Interviewer: The target is a MarR family transcriptional regulator from Gammaproteobacteria: MTSPILSSELRRFIYTIDSIPELEAMLLLHQVLTQVWDENSIAKRLYVSNQDAAVMLQKIAAAGICRVVQEPSQGFIYHPASDELGELIDQLAIYYPRNLIEVTNMIHSKASSSSRVQQFADAFKFFKDK

The starting antibody Fv, with its heavy (HC) and light (LC) chains each numbered sequentially, is: VH: EVQLVESGGGLVQPGGSLRLSCAASGFTFSSYRIHWVRQAPGKGLEWVAYILPLFGTTSYADSVKGRFTISADTSKNTAYLQMNSLRAEDTAVYYCARSVDSPYSGFAYWGQGTLVTVSS VL: DIQMTQSPSSLSASVGDRVTITCRASQSDNVVLAWYQQKPGKAPKLLIYSFDILQSGVPSRFSGSRSGTDFTLTISSLQPEDFATYYCQQFYNDTKTYTFGQGTKVEIK

A model of the two together, with the target as the first chain:
């Protein structure tokens, strides 16, 4: 199995991600499709505050990457809203562990924190059919 | 409305080849996985393969790897299943299908099916 | 490939009965499930996806649930049009493959 090449589509997607913890939360959700995550479990795994974890999960859900469930426990499970988005996260899951420095630099090179939620929502719309 | 129309089924001898087509309309063809699912007479459903045309990404069931190739022509909004080295157990109705929106959402849209018979 | 165990293979029921059908993933919890109904000579119809999401246009008497690696389709009050064969389907993320269960035929008693 070979690593995916950094396509323009994957590069644009990485550019929409506000922080490394946010990227890693997406990948934790992606890793086990039946695993329910909540703010407590994300915070413990990623060594962030519960407040930061709650904000990240809400942003990821708003971007169409996960959905809220009540069973087997209340929380979030991975559920991309489009085949395009699912494919990009599949590619990111392979690319990121093999290119940690490059991806970190891409995420940290962004200038505006005030537009990050809008950038995330816009990227989601970009990949939706319609 | 979303429509999928299969064609290309027929009678073929073991070891032969056949190409099925799935003509798609009513959606952005390149943005969705297009699946083939087959059902042998009196038997259950068996997933065969998919393609996501935008990325050229494919996946195959173990039973057809090395013998079947899925492809797409985005200019014609059509997916193809090239079936080589056909065997009697490949006899089935072949459906093409599309997800609701993602790989995690099941197949909401199906064609009418096309019959492939592999027999001497 | 991941194997699915769907049970029962068939059942007989009367209109108004509560019916349950179970699928068990045999190897991995890295899967997602959907449920389909199929009538003779017809393509399958999606009922439930992503474990418990009801597909548009499907009656609310259909529901999906999960407990561990056991996934259940429930028809709360069986109707005459519900006599059909039901299939579960899983998507296995690690191999990007799909597998259908063997089917459950629901027959009139």
């Amino acid at each position: 199995m070979t690593s995916p090449i950094l396509s323009s589509e994957l590069r644009r997607f990485i550019y929409t991600i506000d922080s490394i913890p946010e990227l890693e939360a997406m990948l934790l959700l992606h890793q086990v499709l039946t695993q329910v995550w909540d703010e407590n479990s994300i915070a413990k795994r990623l060594y962030v505050s519960n407040q930061d974890a709650a904000v990240m999960l809400q942003k990821i859900a708003a971007a169409g990457i996960c959905r809220v469930v009540q069973e087997p426990s209340q929380g979030f499970i991975y559920h991309p809203a489009s085949d395009e988005l699912g494919e990009l996260i599949d590619q990111l899951a392979i690319y990121y562990p093999r290119n940690l420095i490059e991806v970190t630099n891409m995420i940290h090179s962004k200038a505006s924190s005030s537009s990050r939620v809008q950038q995330f929502a816009d990227a989601f719309k970009f990949f939706k059919d319609k | 409305e979303v429509q999928l129309v299969e064609s290309g089924g027929g009678l073929v001898q073991p070891g032969g080849s056949l190409r099925l087509s799935c003509a798609a309309s009513g959606f952005t063809f390149s943005s969705y996985r297009i699946h083939w699912v087959r059902q042998a007479p009196g038997k259950g459903l068996e997933w065969v393969a998919y393609i996501l045309p935008l990325f050229g990404t494919t996946s195959y069931a173990d039973s057809v790897k090395g013998r079947f190739t899925i492809s797409a022509d985005t200019s014609k909004n059509t997916a193809y299943l090239q079936m080589n080295s056909l065997r009697a157990e490949d006899t089935a109705v072949y459906y093409c299908a599309r997800s609701v929106d993602s790989p995690y959402s099941g197949f909401a849209y199906w064609g009418q099916g096309t019959l492939v018979t592999v027999s001497s | 490939d991941i194997q699915m165990t769907q049970s029962p293979s068939s059942l007989s029921a009367s209109v108004g009965d509560r019916v349950t059908i179970t699928c068990r993933a045999s190897q991995s919890d890295n899967v997602v499930l959907a449920w389909y109904q199929q009538k003779p000579g017809k393509a399958p119809k999606l009922l439930i996806y992503s474990f418990d999401i009801l597909q548009s246009g499907v009656p609310s008497r259909f529901s999906g649930s999960r407990s561990g690696t056991d996934f259940t389709l429930t028809i709360s009050s069986l109707q005459p049009e519900d006599f059909a064969t039901y299939y579960c389907q899983q998507f296995y993320n690690d191999t990007k493959t799909y597998t259908f269960g063997q089917g459950t035929k629901v027959e009139i008693k």

Designer: All structures and binding effects here are predicted, not measured.

Interviewer: True or false: the HC F55N variant would outperform the starting design.

Designer: False, it is predicted to bind far worse. HC Phe55, in CDR-H2, rests against target Glu9, Glu84, Glu87 and Leu88, whereas asparagine only grazes Glu87. The broad ring probably covers surface that a small amide cannot.

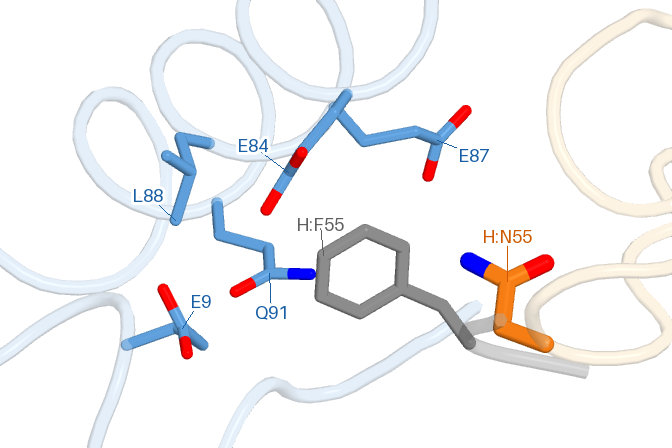
HC F55N near target Glu9, Glu84, Glu87, Leu88 and Gln91, with the old side chain gray, the new one orange and target residues blue. Each close-up shows one of several predicted models, with close polar atoms joined by dashes; some don't hold up in repeat predictions, and the text doesn't count them.

Interviewer: Is HC L54R + LC D29M favourable or unfavourable?

Designer: Neither; the prediction is about neutral. In CDR-H2, arginine replaces leucine's packing on target Glu84 with a salt bridge, but sits near the like-charged target Arg12. In CDR-L1, methionine loses aspartate's backbone hydrogen bond to target Thr34. Gains and losses may cancel.

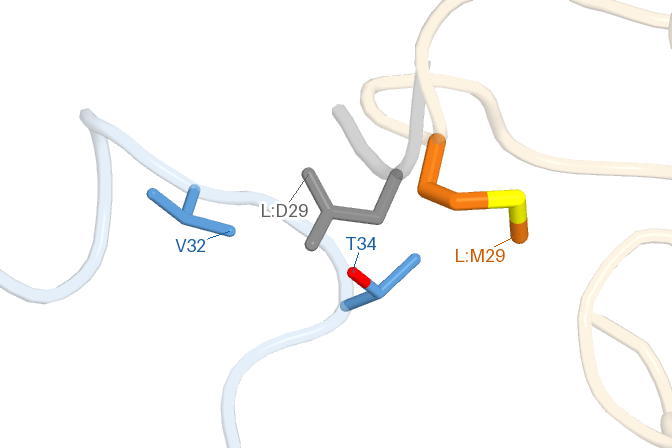
LC D29M with target Val32 and Thr34.

Interviewer: Does LC D52Y cost us anything?

Designer: No, predicted binding holds. This CDR-L2 aspartate loses its salt bridge to target Arg67, and tyrosine finds no lasting partner. New CDR-H1 contacts with target Ser82 and Glu84 may compensate.

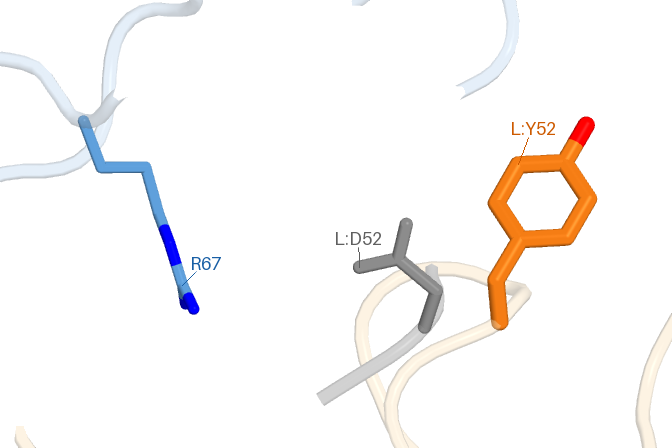
LC D52Y with target Arg67.

Interviewer: Is HC T57A worth making?

Designer: Not for binding; no change is expected. The CDR-H2 threonine packs against target Glu87 and hydrogen-bonds to it, while alanine hardly reaches it. That bond seems dispensable.

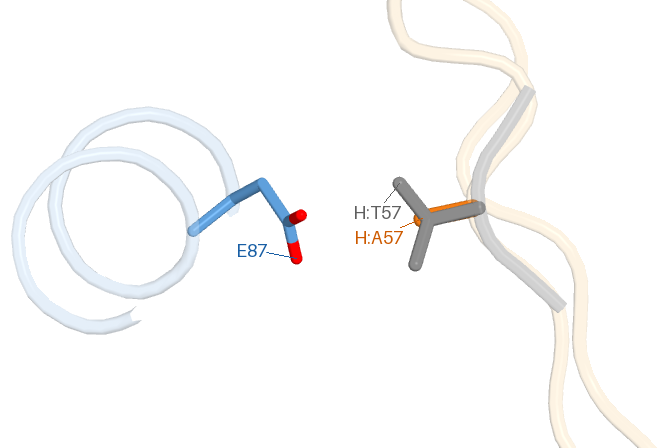
HC T57A with target Glu87.

Interviewer: Would HC L52K + LC S50Y beat the parent, still our starting design?

Designer: No, predicted binding is far worse. In the parent, HC Leu52 lies against target Asp83 and Glu87, and LC Ser50 in CDR-L2 hydrogen-bonds to target Arg67 and His79. The variant cannot be placed reliably on the target. Either larger side chain might crowd the interface.

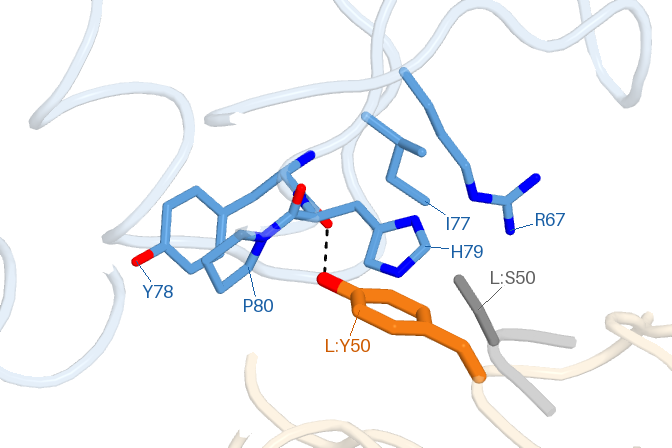
LC S50Y with target Arg67, Ile77, Tyr78, His79 and Pro80.

Interviewer: How would you rate HC L54N?

Designer: Favourable in the prediction, so it becomes the parent. Leucine only packs on target Glu84; asparagine hydrogen-bonds to it, and HC Leu52 now touches it too. A neutral amide plausibly suits this acid without bringing a positive charge near target Arg12.

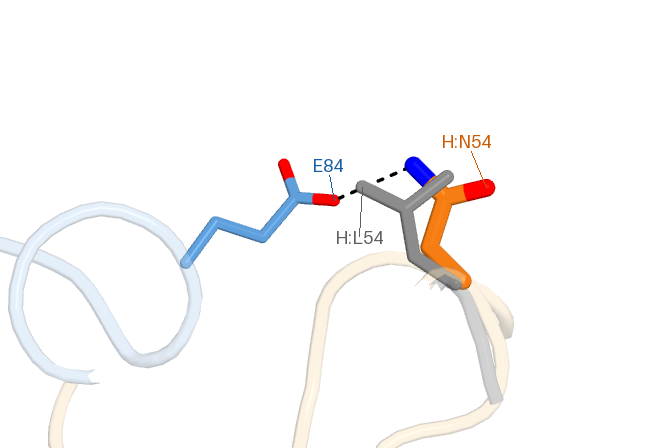
HC L54N with target Glu84.

Interviewer: Is there a price for HC S99V?

Designer: Yes, a large predicted loss. This CDR-H3 serine hydrogen-bonds to target Asp83, which valine cannot do. Bonds from HC Thr57 to target Glu87 and HC Ser102 to target Pro80 also disappear, suggesting that the branched side chain unsettles its surroundings.

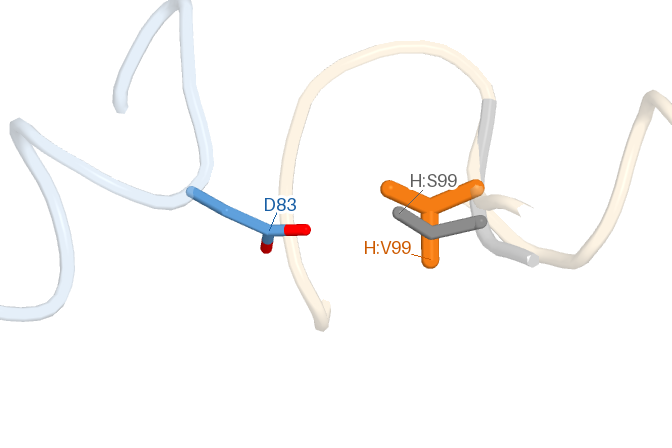
HC S99V with target Asp83.

Interviewer: I'm thinking about LC V31F. Worth it?

Designer: Probably, yes. A gain is predicted, and it carries forward. In CDR-L1, valine only brushes target Leu33 and Thr34, while phenylalanine packs against Thr34. LC Asp29 adds a backbone-to-backbone bond to that threonine, and LC Arg66 reaches target Glu71. The ring likely fills unused space.

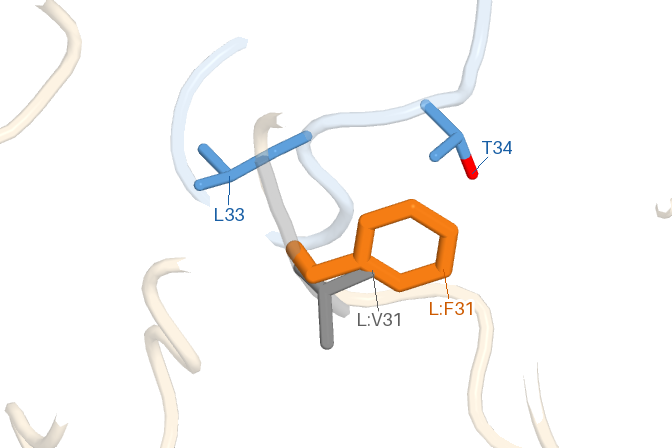
LC V31F with target Leu33 and Thr34.

Interviewer: True or false: LC V32P would improve on this parent.

Designer: False, it is expected to underperform. The CDR-L1 valine rests on target Leu33, but proline keeps no stable contact. Its rigid backbone may reshape the loop, and CDR-H3 also loses packing on target Pro80 and Ala81.

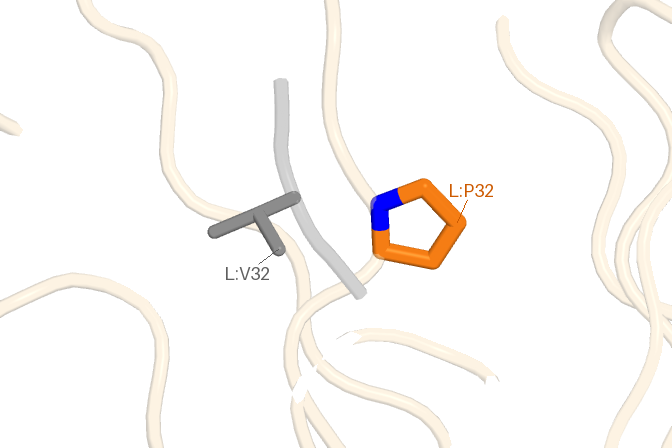
LC V32P, with the old binder overlaid on the new pose and no target residue close enough to draw.

Interviewer: Does HC S31N + LC K96R help or hurt?

Designer: It hurts predicted binding. In CDR-H1, asparagine still touches target Glu84 but lacks serine's hydrogen bond. In CDR-L3, arginine keeps lysine's salt bridge to target Asp90 and adds packing. LC Arg66 also loses packing on target Thr34 and Glu71. Neither mutation can be singled out.

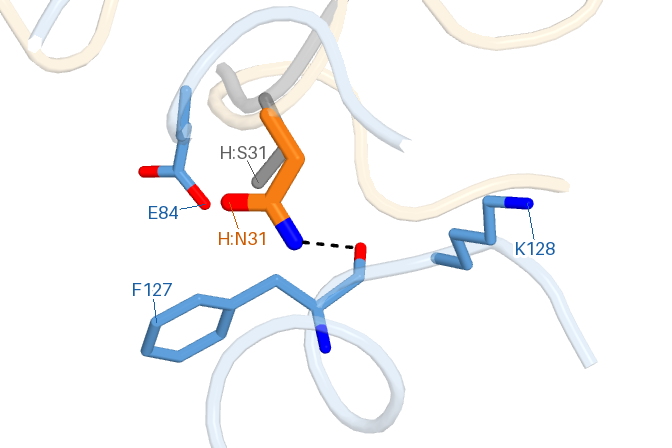
HC S31N with target Glu84, Phe127 and Lys128.

Interviewer: Do we lose anything with LC D29I?

Designer: Yes, modelled binding falls sharply. Asp29 packs on target Val32 and makes backbone hydrogen bonds with target Thr34; isoleucine scarcely meets Thr34. Neighbouring LC Asn30 loses its bond to target Gln31. Methionine was tolerated in the earlier pair, so branching, or the loop's new fit with LC Phe31, may matter more than charge.

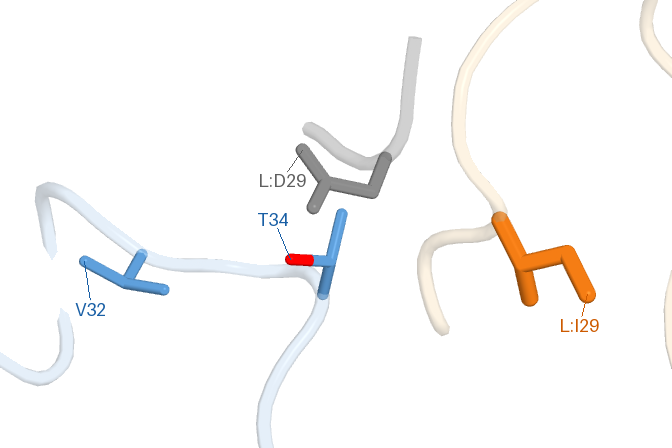
LC D29I with target Val32 and Thr34.

Interviewer: Is HC L52S + LC Y49W worth having?

Designer: Probably; binding is predicted to improve, making this the parent. Serine turns leucine's packing on target Asp83 and Glu87 into hydrogen bonds with both, a natural match for acids. Tryptophan, in the framework, packs on target His79 as tyrosine does. HC Pro103 gains contact with target Pro80 and Ser82, though HC Ser31 leaves target Glu84. The credit belongs to the pair.

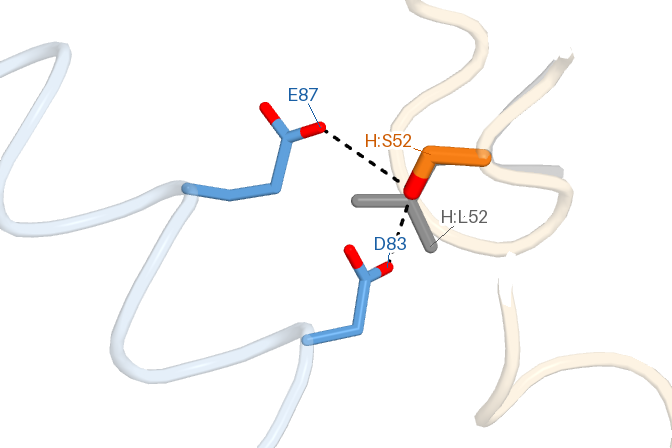
HC L52S with target Asp83 and Glu87.

Interviewer: Would LC N30F + LC S50Y outperform the parent?

Designer: No, it is predicted to fall far short. Phenylalanine gives up Asn30's hydrogen bonds to the backbone of target Gln31 and Leu33. Tyrosine trades Ser50's bonds to target Arg67 and His79 for a bond to Leu33's backbone and packing on target Ile77. Both variants containing S50Y fare badly, which casts suspicion on it, but it never appears alone.

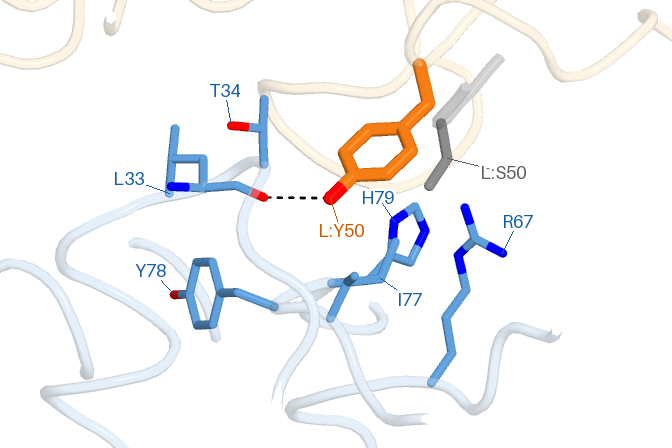
LC S50Y with target Leu33, Thr34, Arg67, Ile77, Tyr78 and His79.

Interviewer: Is HC T57N favourable or unfavourable?

Designer: Unfavourable, by prediction. Asparagine keeps threonine's hydrogen bond to target Glu87 but loses the packing. Alanine loses both without penalty in an earlier parent, so these contacts don't explain the drop.

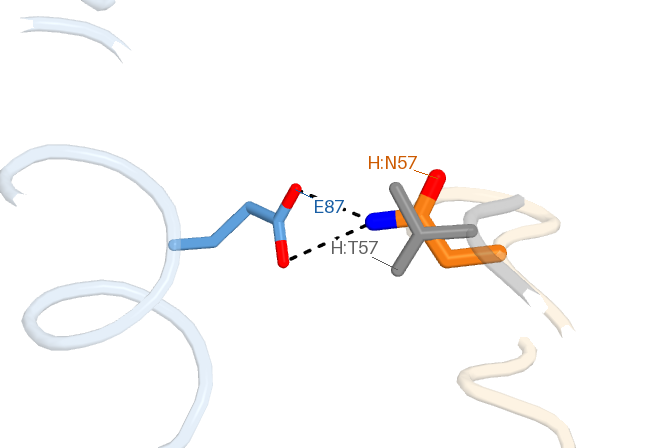
HC T57N with target Glu87.

Interviewer: Which design is best overall?

Designer: The one with HC L52S + HC L54N + LC V31F + LC Y49W, predicted to bind far better than the start, with a confidently modelled interface: VH: EVQLVESGGGLVQPGGSLRLSCAASGFTFSSYRIHWVRQAPGKGLEWVAYISPNFGTTSYADSVKGRFTISADTSKNTAYLQMNSLRAEDTAVYYCARSVDSPYSGFAYWGQGTLVTVSS VL: DIQMTQSPSSLSASVGDRVTITCRASQSDNFVLAWYQQKPGKAPKLLIWSFDILQSGVPSRFSGSRSGTDFTLTISSLQPEDFATYYCQQFYNDTKTYTFGQGTKVEIK

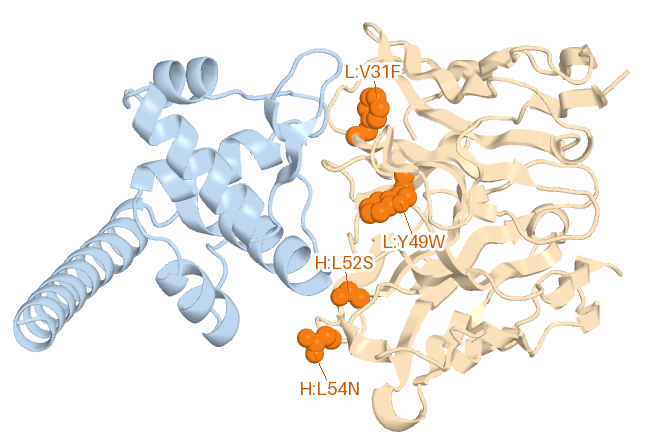
The final complex, with the target pale blue, the binder pale orange and side chains that differ from the start as orange spheres.

Interviewer: What does this target want from a binder?

Designer: At its acidic helix, around Asp83, Glu84, Glu87 and Asp90, the predictions favour an aromatic ring at HC 55 and small polar residues at HC 52, 54 and 99, although the last two show no steady contact in the final model. HC Arg33 and LC Lys96 supply salt bridges.

Along target residues 31 to 34, they favour packing from LC Phe31 and Val32, with hydrogen bonds involving LC Asp29 and Asn30. Near target Arg67 and His79, they favour keeping LC Ser50 small and LC 49 aromatic, while LC Asp52's salt bridge looks optional.

They argue against asparagine at HC 55 or 57, valine at HC 99, isoleucine at LC 29 and proline at LC 32. Less certainly, they discourage bulky replacements at HC 52, LC 30 and LC 50.